Substitutions in a nanobody against a mycobacterial deaminase-reductase domain protein

The target was a bacterial bifunctional deaminase-reductase C-terminal domain-containing protein from Mycobacteriaceae.

Target sequence: MADSDDEQAIPGPTGIQLTQLTTGAPVDSGELVDLYDYPANNEICLRANMIGSLDGAATVTGLSGGLGGDGDRAVFAAMRANADVILVGSGTARAERYHGAHLPVGVRQRRQARGQGEVPVIAVVTASGAVDPSIPLFNESEVTPIVVTTASGAANVASRVPAAQILVAENHLHAGKVDLRAALTGLHSRGLSRVLCEGGPSLLGTLLAARLVDELCLTVAPTTVGGDGGRIVSSPTEAPTAWQRVLLLADADGYLFTRHVRA

Starting nanobody, numbered sequentially along the chain: QVQLVESGGGSVQAGGSLRLSCAASGYTSRIFLYAWFRQAPGKGDERVAVIVTSDGDTNYADSVKGRFTISQDNAKNTVYLQMNSLKPEDTALYYCASATLRDGFFIWDNWGQGTQVTVSS

Predicted starting complex, target first:
């Protein structure tokens, strides 16, 4: 074998090592939660969780739900199990008809033992404060949702969704825009340090441009979609960021689940 | 500490007008937003109008849009509610509130005792 491989070897740069990855041990649901834990230092840590197709589409017919599968649902639940707050753009919350978070009793007990609330709170980001009060999360959540907005947006939220908590985070240099760094500081002041961003692409683009994303998790669906559905990140300018892969999982349906930290 | 004192309530016939005042005193520089609320007999509280102190931006409940106007005089630390085209269903105890920001979070932290408005048919 070795001599045959040498005769057929493709020349390459000196010192290049490629590793053929193989399947490891199966991961049960308890281990899955542990694999997606946050640092135990009570500092802000923002993780983004996104899904895409093999050809880079973030949606099918405008919704990310068309890309998901059972493995993705399991990883999604494991990430929510560890988070203090779920951060999402208002467009995504409306399009996906967000509900408040629900967790099994055992997970709630684990969270309470660590000083967390029973479920993560949903935080919706909107500069204008023009939230859709009919979204289920505003009427069906166990924990009052937070709306992250501007000073002028706060007046809109106070009228449209009077039960919501309002976090005003405005950029002094860019009036009318949400200051996501200030928003994260405000969340942290309430003990909400384990942050899970569930998109959309524009919110993630803004977070990346501000260098606020500590971890990026991407599910790769074994599908090509075509069309013009867009990528998981939308921003007006290119801002390349290097990442280090720290976890790779696969399921029987051919999905890949990656976790990356900033390099 | 902030204190809020309402005035200007009373009885009017339907179609009439009233102007409510809410005078703020104390450490008012921290006030982010003023609001008028009302509580009708047998009903819960309704947020009628809000004004952001820094830029004067306003918002209204649908039930009062076009008839009520909230305004402020920051030099006097006073907020007003001009109520026009009053209806019997506007009968309520009207009270003002102020909100501050704590670590960015919006908190209703001062409430007035209220002033009664009665609109007869």
């Amino acid at each position: 074998m070795a001599d045959s491989d040498d005769e057929q070897a493709i020349p390459g740069p000196t010192g290049i090592q490629l590793t053929q990855l193989t399947t490891g041990a199966p991961v049960d649901s308890g281990e899955l939660v542990d694999l997606y834990d946050y640092p135990a230092n009570n500092e802000i840590c923002l993780r983004a969780n996104m899904i895409g197709s093999l050809d880079g589409a973030a949606t099918v017919t405008g919704l990310s739900g068309g890309l998901g599968g059972d493995g993705d649902r399991a990883v999604f639940a494991a990430m929510r199990a560890n988070a203090d707050v779920i951060l999402v753009g208002s467009g995504t919350a409306r399009a996906e008809r967000y509900h408040g978070a629900h967790l099994p009793v055992g997970v709630r007990q684990r969270r309470q033992a660590r000083g967390q609330g029973e479920v993560p709170v949903i935080a919706v980001v909107t500069a204008s404060g023009a939230v859709d009060p009919s979204i289920p999360l505003f009427n069906e959540s166990e924990v009052t949702p937070i709306v992250v907005t501007t000073a002028s947006g706060a007046a809109n939220v106070a009228s449209r969704v009077p039960a919501a908590q309002i976090l005003v985070a405005e950029n002094h240099l860019h009036a009318g825009k949400v200051d996501l760094r200030a928003a994260l500081t405000g969340l942290h002041s309430r003990g909400l340090s384990r942050v899970l961003c569930e998109g959309g692409p524009s919110l993630l683009g803004t977070l990346l441009a501000a260098r606020l994303v500590d971890e990026l998790c991407l599910t790769v669906a074994p599908t090509t979609v075509g069309g013009d559905g867009g990528r998981i990140v939308s921003s007006p300018t290119e801002a390349p960021t290097a990442w280090q892969r720290v976890l790779l999982l696969a399921d029987a349906d051919g999905y890949l689940f990656t976790r990356h930290v900033r390099a | 500490q902030v204190q809020l004192v309402e005035s200007g309530g009373g009885s009017v016939q339907a179609g009439g007008s009233l102007r409510l005042s809410c005078a703020a005193s104390g450490y008012t520089s921290r006030i982010f937003l003023y609001a008028w609320f009302r509580q009708a007999p047998g009903k819960g509280d309704e947020r009628v109008a809000v004004i952001v102190t820094s830029d004067g931006d306003t918002n209204y409940a649908d039930s009062v849009k076009g008839r009520f106007t909230i305004s402020q005089d920051n030099a006097k630390n006073t907020v007003y509610l001009q109520m026009n085209s009053l209806k019997p269903e506007d009968t309520a105890l009207y009270y003002c509130a102020s909100a501050t920001l704590r670590d960015g979070f919006f908190i209703w932290d001062n409430w007035g005792q209220g002033t009664q408005v009665t609109v007869s048919s």

All structures and binding changes here came from a model's prediction of each variant's interface, and none was measured.

The mutant G104S/F106W was predicted to bind far more weakly than the starting design. Both positions lay in the nanobody's CDR3, where Gly104 and Phe106 made backbone-to-backbone hydrogen bonds with Val168 and Ile166 of a target strand. Such pairing needs a close approach, which larger side chains may have obstructed. The model could not place the mutant reliably, and neither substitution could be blamed alone. The starting design remained the incumbent.

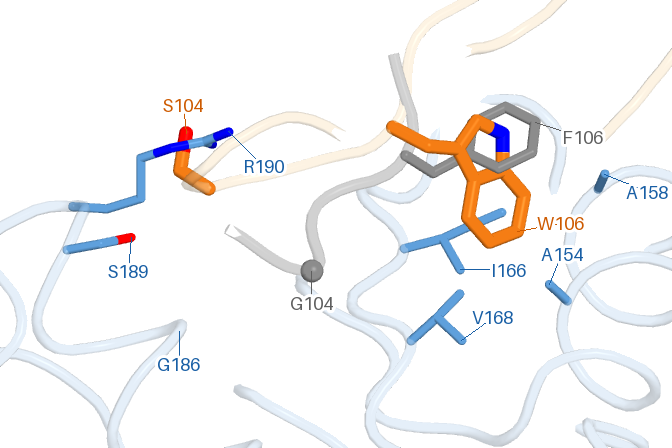
G104S/F106W overlaid on the earlier design's pose near target Ile166 and Val168, with old side chains in gray, new ones in orange and target residues in blue. Only one of the repeated predictions is pictured each time, with dashes for its possible hydrogen bonds; some don't hold up in repeat predictions, and the text doesn't count them.

G104A alone was computed to be strongly unfavorable. Adding a single methyl group where the nanobody's backbone bonded to target Val168 left no dependable binding pose. Glycine fits tight spaces and adopts backbone angles that other residues resist, and either property could explain why both mutants that replaced it fared badly.

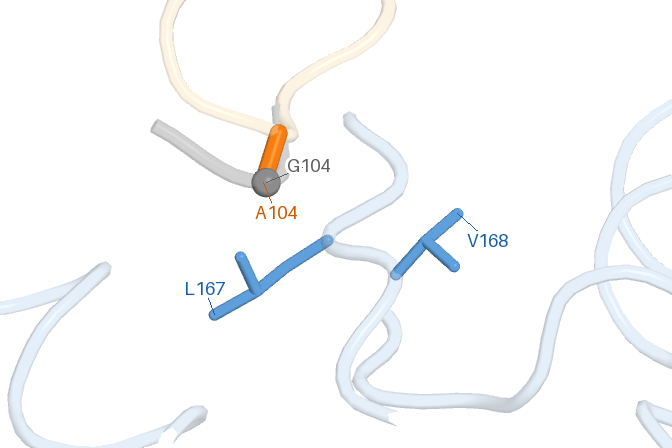
G104A beside target Leu167 and Val168.

The pair D55F/L101Y was predicted to diminish binding sharply. In the incumbent, Asp55 of CDR2 only grazed Ser152 on a target helix, while Leu101 of CDR3 rested against target Val168. With aromatic rings at both positions, the placement of the nanobody became uncertain. Crowding at either site was plausible, but the two effects could not be separated.

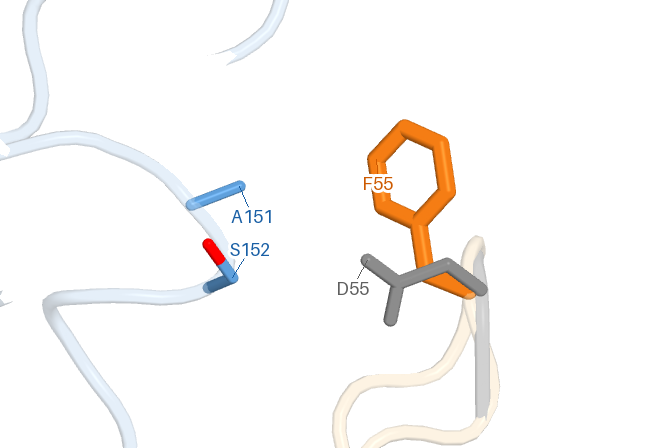
D55F near target Ala151 and Ser152, with the mutant overlaid on the earlier design's pose.

F105Y was predicted to be highly deleterious. Phe105 of CDR3 lay between the target's strands and a helix, against Ile146, Leu167, Gly186 and Arg190. Tyrosine keeps the ring but adds a hydroxyl that needs both room and a polar partner, a possible liability in this largely nonpolar pocket. No reliable pose emerged to show how it would sit.

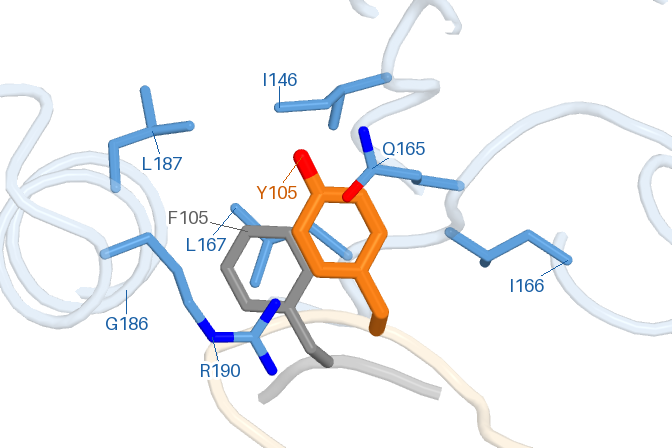
F105Y overlaid on the earlier design's pose, among target Ile146, Leu167, Gly186 and Arg190.

The combination V52S/F105Y was also predicted to bind much more weakly, again without a trustworthy pose. Val52 of CDR2 had made only light contact with Ala151 and Ala155 on the target. Since F105Y had caused a large loss by itself, this mutant revealed little about serine at position 52.

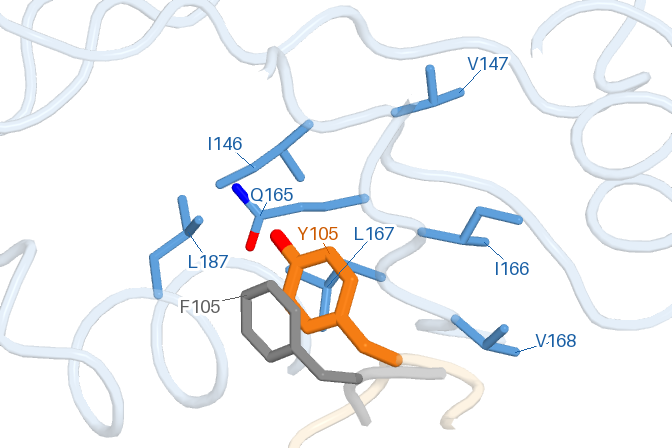
F105Y in the double mutant, overlaid on the earlier design's pose near target Ile146, Ile166 and Leu167.

In CDR1, F32W was computed to be very unfavorable. Phe32 had bridged Ala151 and Ala154 of the target helix and Val168 of the strand, and the tryptophan mutant could not be docked with confidence. The larger indole ring may have exceeded the space over this small hydrophobic patch. The starting design was still the incumbent.

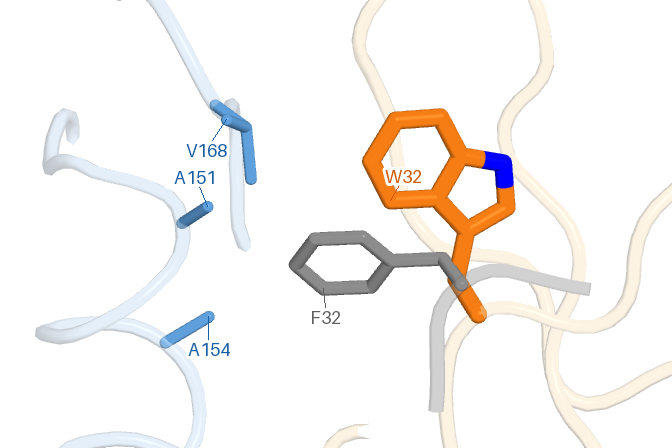
F32W next to target Ala151, Ala154 and Val168.

F106V was predicted to boost binding greatly, and this mutant became the incumbent. Like the phenylalanine before it, Val106 packed against target Ile166 and shared a backbone hydrogen bond with it, so the contacts did not explain the gain. One possibility was that valine, which is compact and branched at its beta carbon, favored the extended backbone needed to pair with a strand.

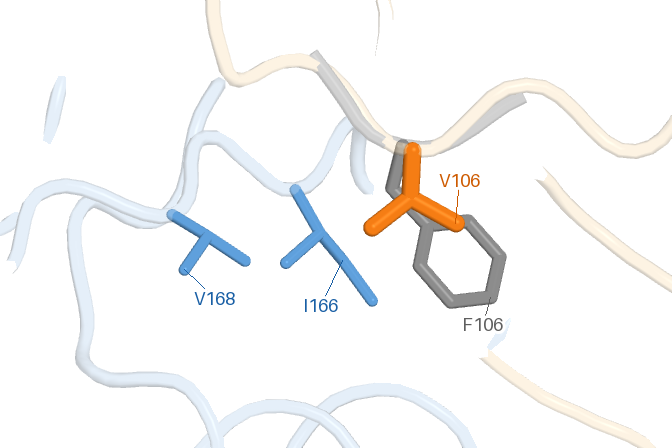
F106V alongside target Ile166 and Val168.

On this new background, R102K was predicted to be neutral. Arg102 of CDR3 had only brushed target Arg190, and lysine kept the positive charge without any persistent contact. The arginine side chain apparently contributed little that lysine could not, and the incumbent was retained.

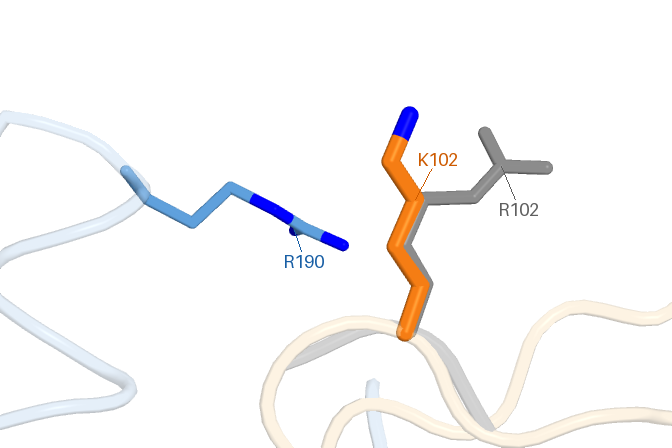
R102K near target Arg190.

Binding was predicted to diminish steeply with F105L. Where the nanobody's phenylalanine had reached target Ile146, Leu167, Gly186 and Arg190, leucine packed against Arg190 alone. Hydrophobic character was therefore not enough, and the pocket seemed to need the length and flat face of the ring. Phe105 stayed.

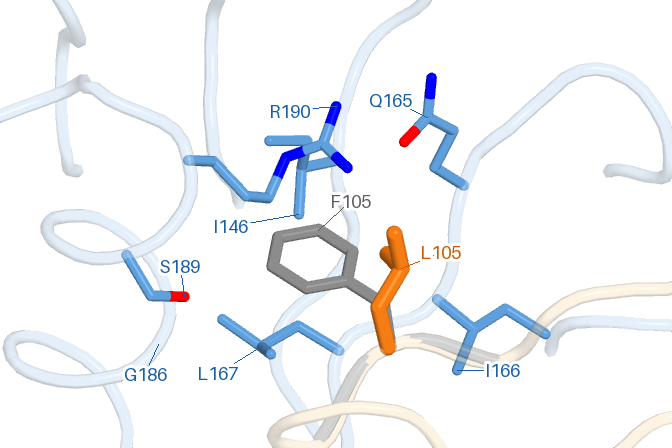
F105L among target Ile146, Leu167, Gly186 and Arg190.

The mutant V52F was predicted to bind far more weakly than the incumbent. Its ring packed on target Ala151 and Ala155, which valine had only skimmed, and the nanobody's framework residue Arg47 gained a hydrogen bond to the backbone of target Pro162. These added contacts did not account for the loss. A bulky group against the helix may have shifted the nanobody into a poorer overall fit.

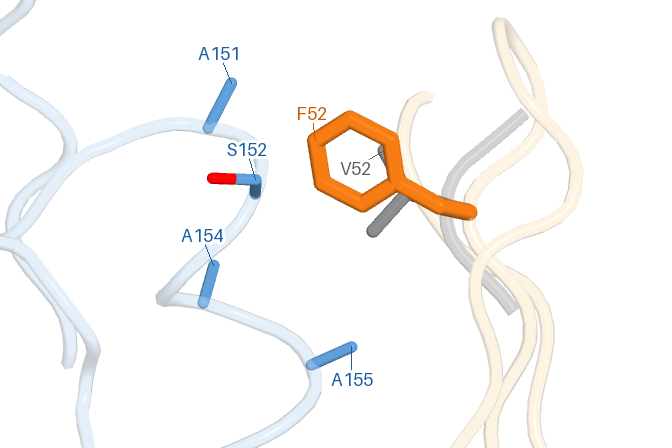
V52F facing target Ala151, Ser152, Ala154 and Ala155.

F105Y/W108L was predicted to be deleterious, though less severely. With Val106 now present, the tyrosine mutant had a defined pose, in which Tyr105 kept the pocket contacts of phenylalanine and added a hydrogen bond to the backbone of target Gly186. Also in CDR3, Leu108 lost the slight contact that tryptophan had made with target Ala158. The new bond may not have repaid the cost of burying a hydroxyl, but W108L could have contributed too. Neither substitution was kept.

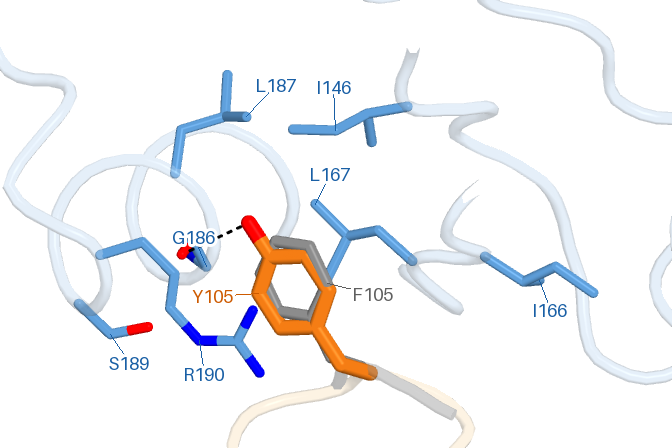
F105Y among target Ile146, Leu167, Gly186 and Arg190.

F32L left predicted binding essentially unchanged. Leucine made only glancing contact with target Ala151 and Val168 and no longer packed on Ala154, while the nanobody's Asp55 and Asp57 both gained hydrogen bonds to target Ser152. Those bonds may have offset the lost packing. Position 32 thus seemed to tolerate shrinking better than enlargement, although the two were tested on different backgrounds. The incumbent kept Phe32.

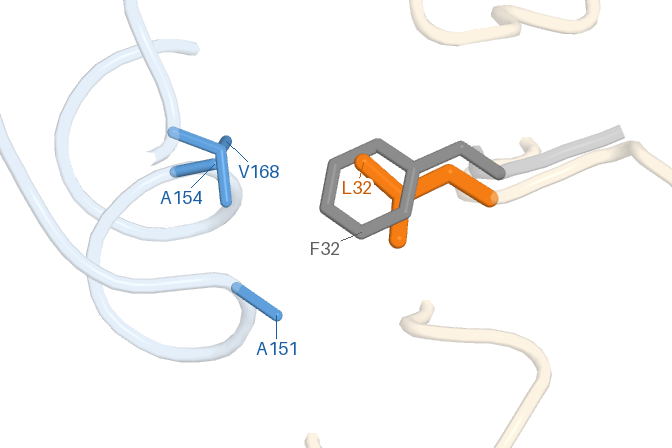
F32L next to target Ala151, Ala154 and Val168.

The CDR2 pair D55V/D57A was predicted to bind more tightly and became the incumbent, with F106V carried along. The aspartates had been in marginal contact with the target helix, Asp55 at Ser152 and Asp57 at Ser152 and Ala155. Now Val55 packed on Ala151 and Ser152, Ala57 packed on Ser152, and the nanobody's unchanged Val52 settled against Ala151 and Ala155. Carboxylates are costly to strip of water, so small nonpolar groups probably suited this alanine-rich face better. The gain belonged to the pair, since neither was tested alone.

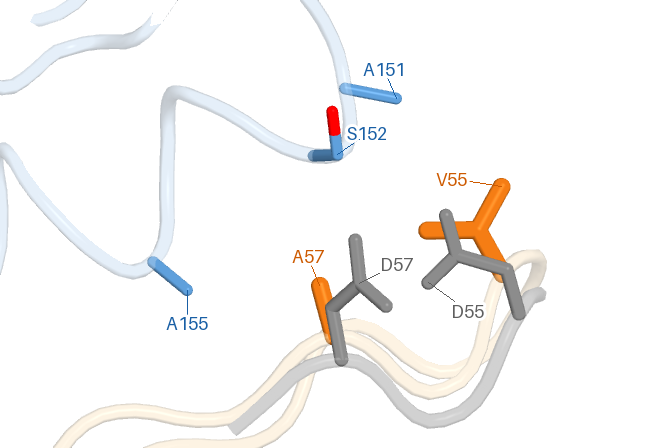
D55V/D57A against target Ala151, Ser152 and Ala155.

R102I/F105G was computed to be strongly unfavorable. In the incumbent, the backbone of Arg102 formed a hydrogen bond with target Arg190, whereas Ile102 held no stable contact. Gly105, lacking a side chain, retained only faint contacts with target Ile166, Leu167 and Arg190. Emptying the pocket was the likelier cause, given the result with F105L, but a contribution from R102I could not be excluded.

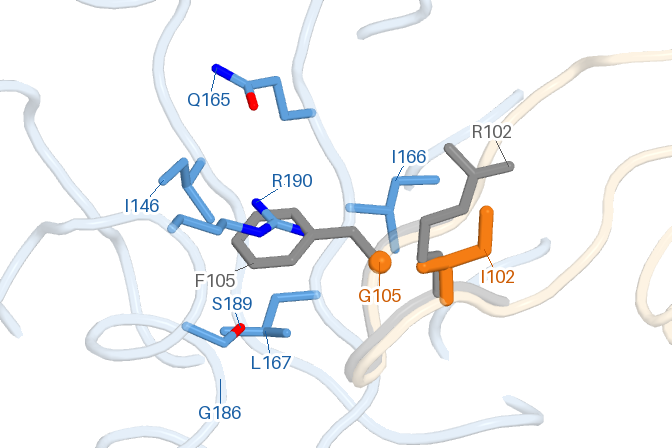
R102I/F105G with target Ile146, Leu167, Gly186 and Arg190.

V52S, this time on its own, was predicted to diminish binding. The incumbent's valine packed on target Ala151 and Ala155, but the smaller, polar serine only grazed Ala151. Together with V52F, this suggested a preference for a medium-sized nonpolar side chain that covers the two alanines without crowding them. Val52 was retained.

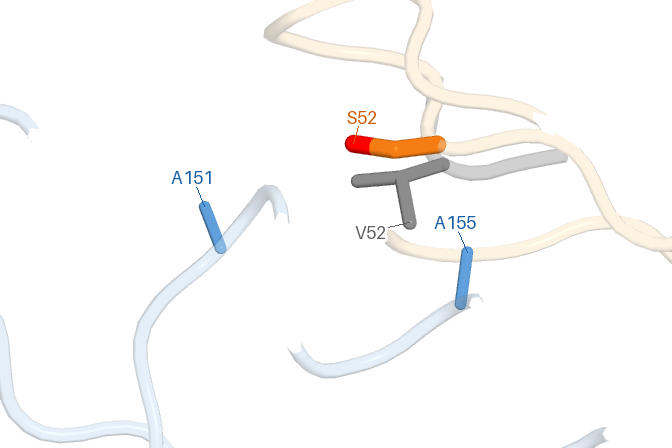
V52S opposite target Ala151 and Ala155.

For T58S/D103G, the predicted effect was neutral. In CDR2, Thr58 had lightly touched target Ala155 and Asn156, and serine still brushed Ala155. In CDR3, Asp103 had packed on target Ser189, while glycine made only slight contacts with Leu167, Gly186 and Ser189. Neither original side chain appeared essential, unless opposing effects had cancelled, and the incumbent stood.

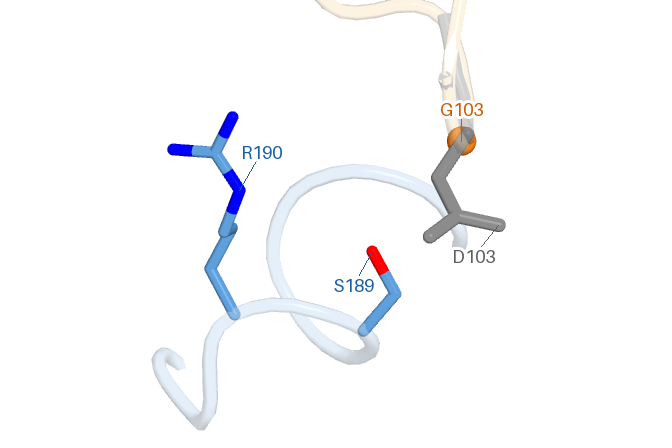
D103G near target Ser189 and Arg190.

The best design overall was D55V/D57A/F106V. It had a confidently modelled interface and was predicted to bind far more tightly than the starting nanobody.

Final sequence: QVQLVESGGGSVQAGGSLRLSCAASGYTSRIFLYAWFRQAPGKGDERVAVIVTSVGATNYADSVKGRFTISQDNAKNTVYLQMNSLKPEDTALYYCASATLRDGFVIWDNWGQGTQVTVSS

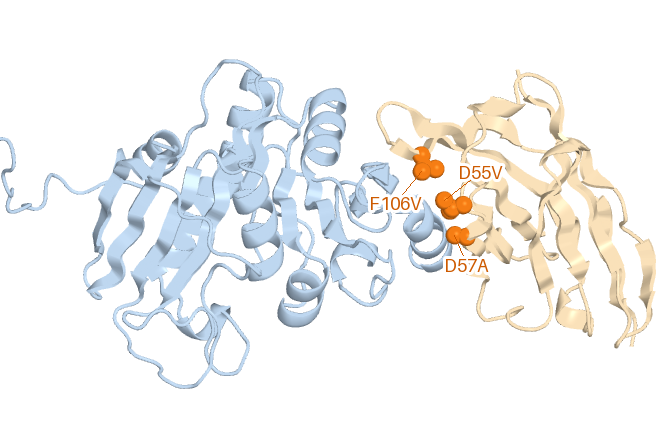
The final complex, with the target in pale blue, the nanobody in pale orange and the side chains changed by D55V/D57A/F106V as orange spheres.

For this target, the predictions favored a CDR3 that paired its backbone with the strand at Ile166 and Val168. That meant glycine at nanobody position 104 and a compact valine at 106, with Phe105 between them filling the pocket formed by target Ile146, Leu167, Gly186 and Arg190. Nanobody Leu101 and Phe32 covered target Val168, although leucine also served at 32.

Along the target helix, the predictions favored small to medium nonpolar side chains in CDR2, with Val52, Val55 and Ala57 lying against target Ala151, Ser152 and Ala155. The modelled interface also included nanobody Val50 on Ala155, Asn59 hydrogen-bonded to Asn156 and Ser159, and Arg47 bonded to the backbone of Ala158, but these three positions were never varied. Lysine at nanobody position 102 and the pair T58S/D103G were tolerated without benefit.

The changes to avoid, according to the predictions, were adding a side chain at nanobody position 104, replacing Phe105 with a smaller residue or tyrosine, enlarging Phe32, and making Val52 either bulky or polar. Every mutant that introduced a larger aromatic side chain was predicted to bind more weakly, even when it gained contacts, so a close fit appeared to matter more than added bulk.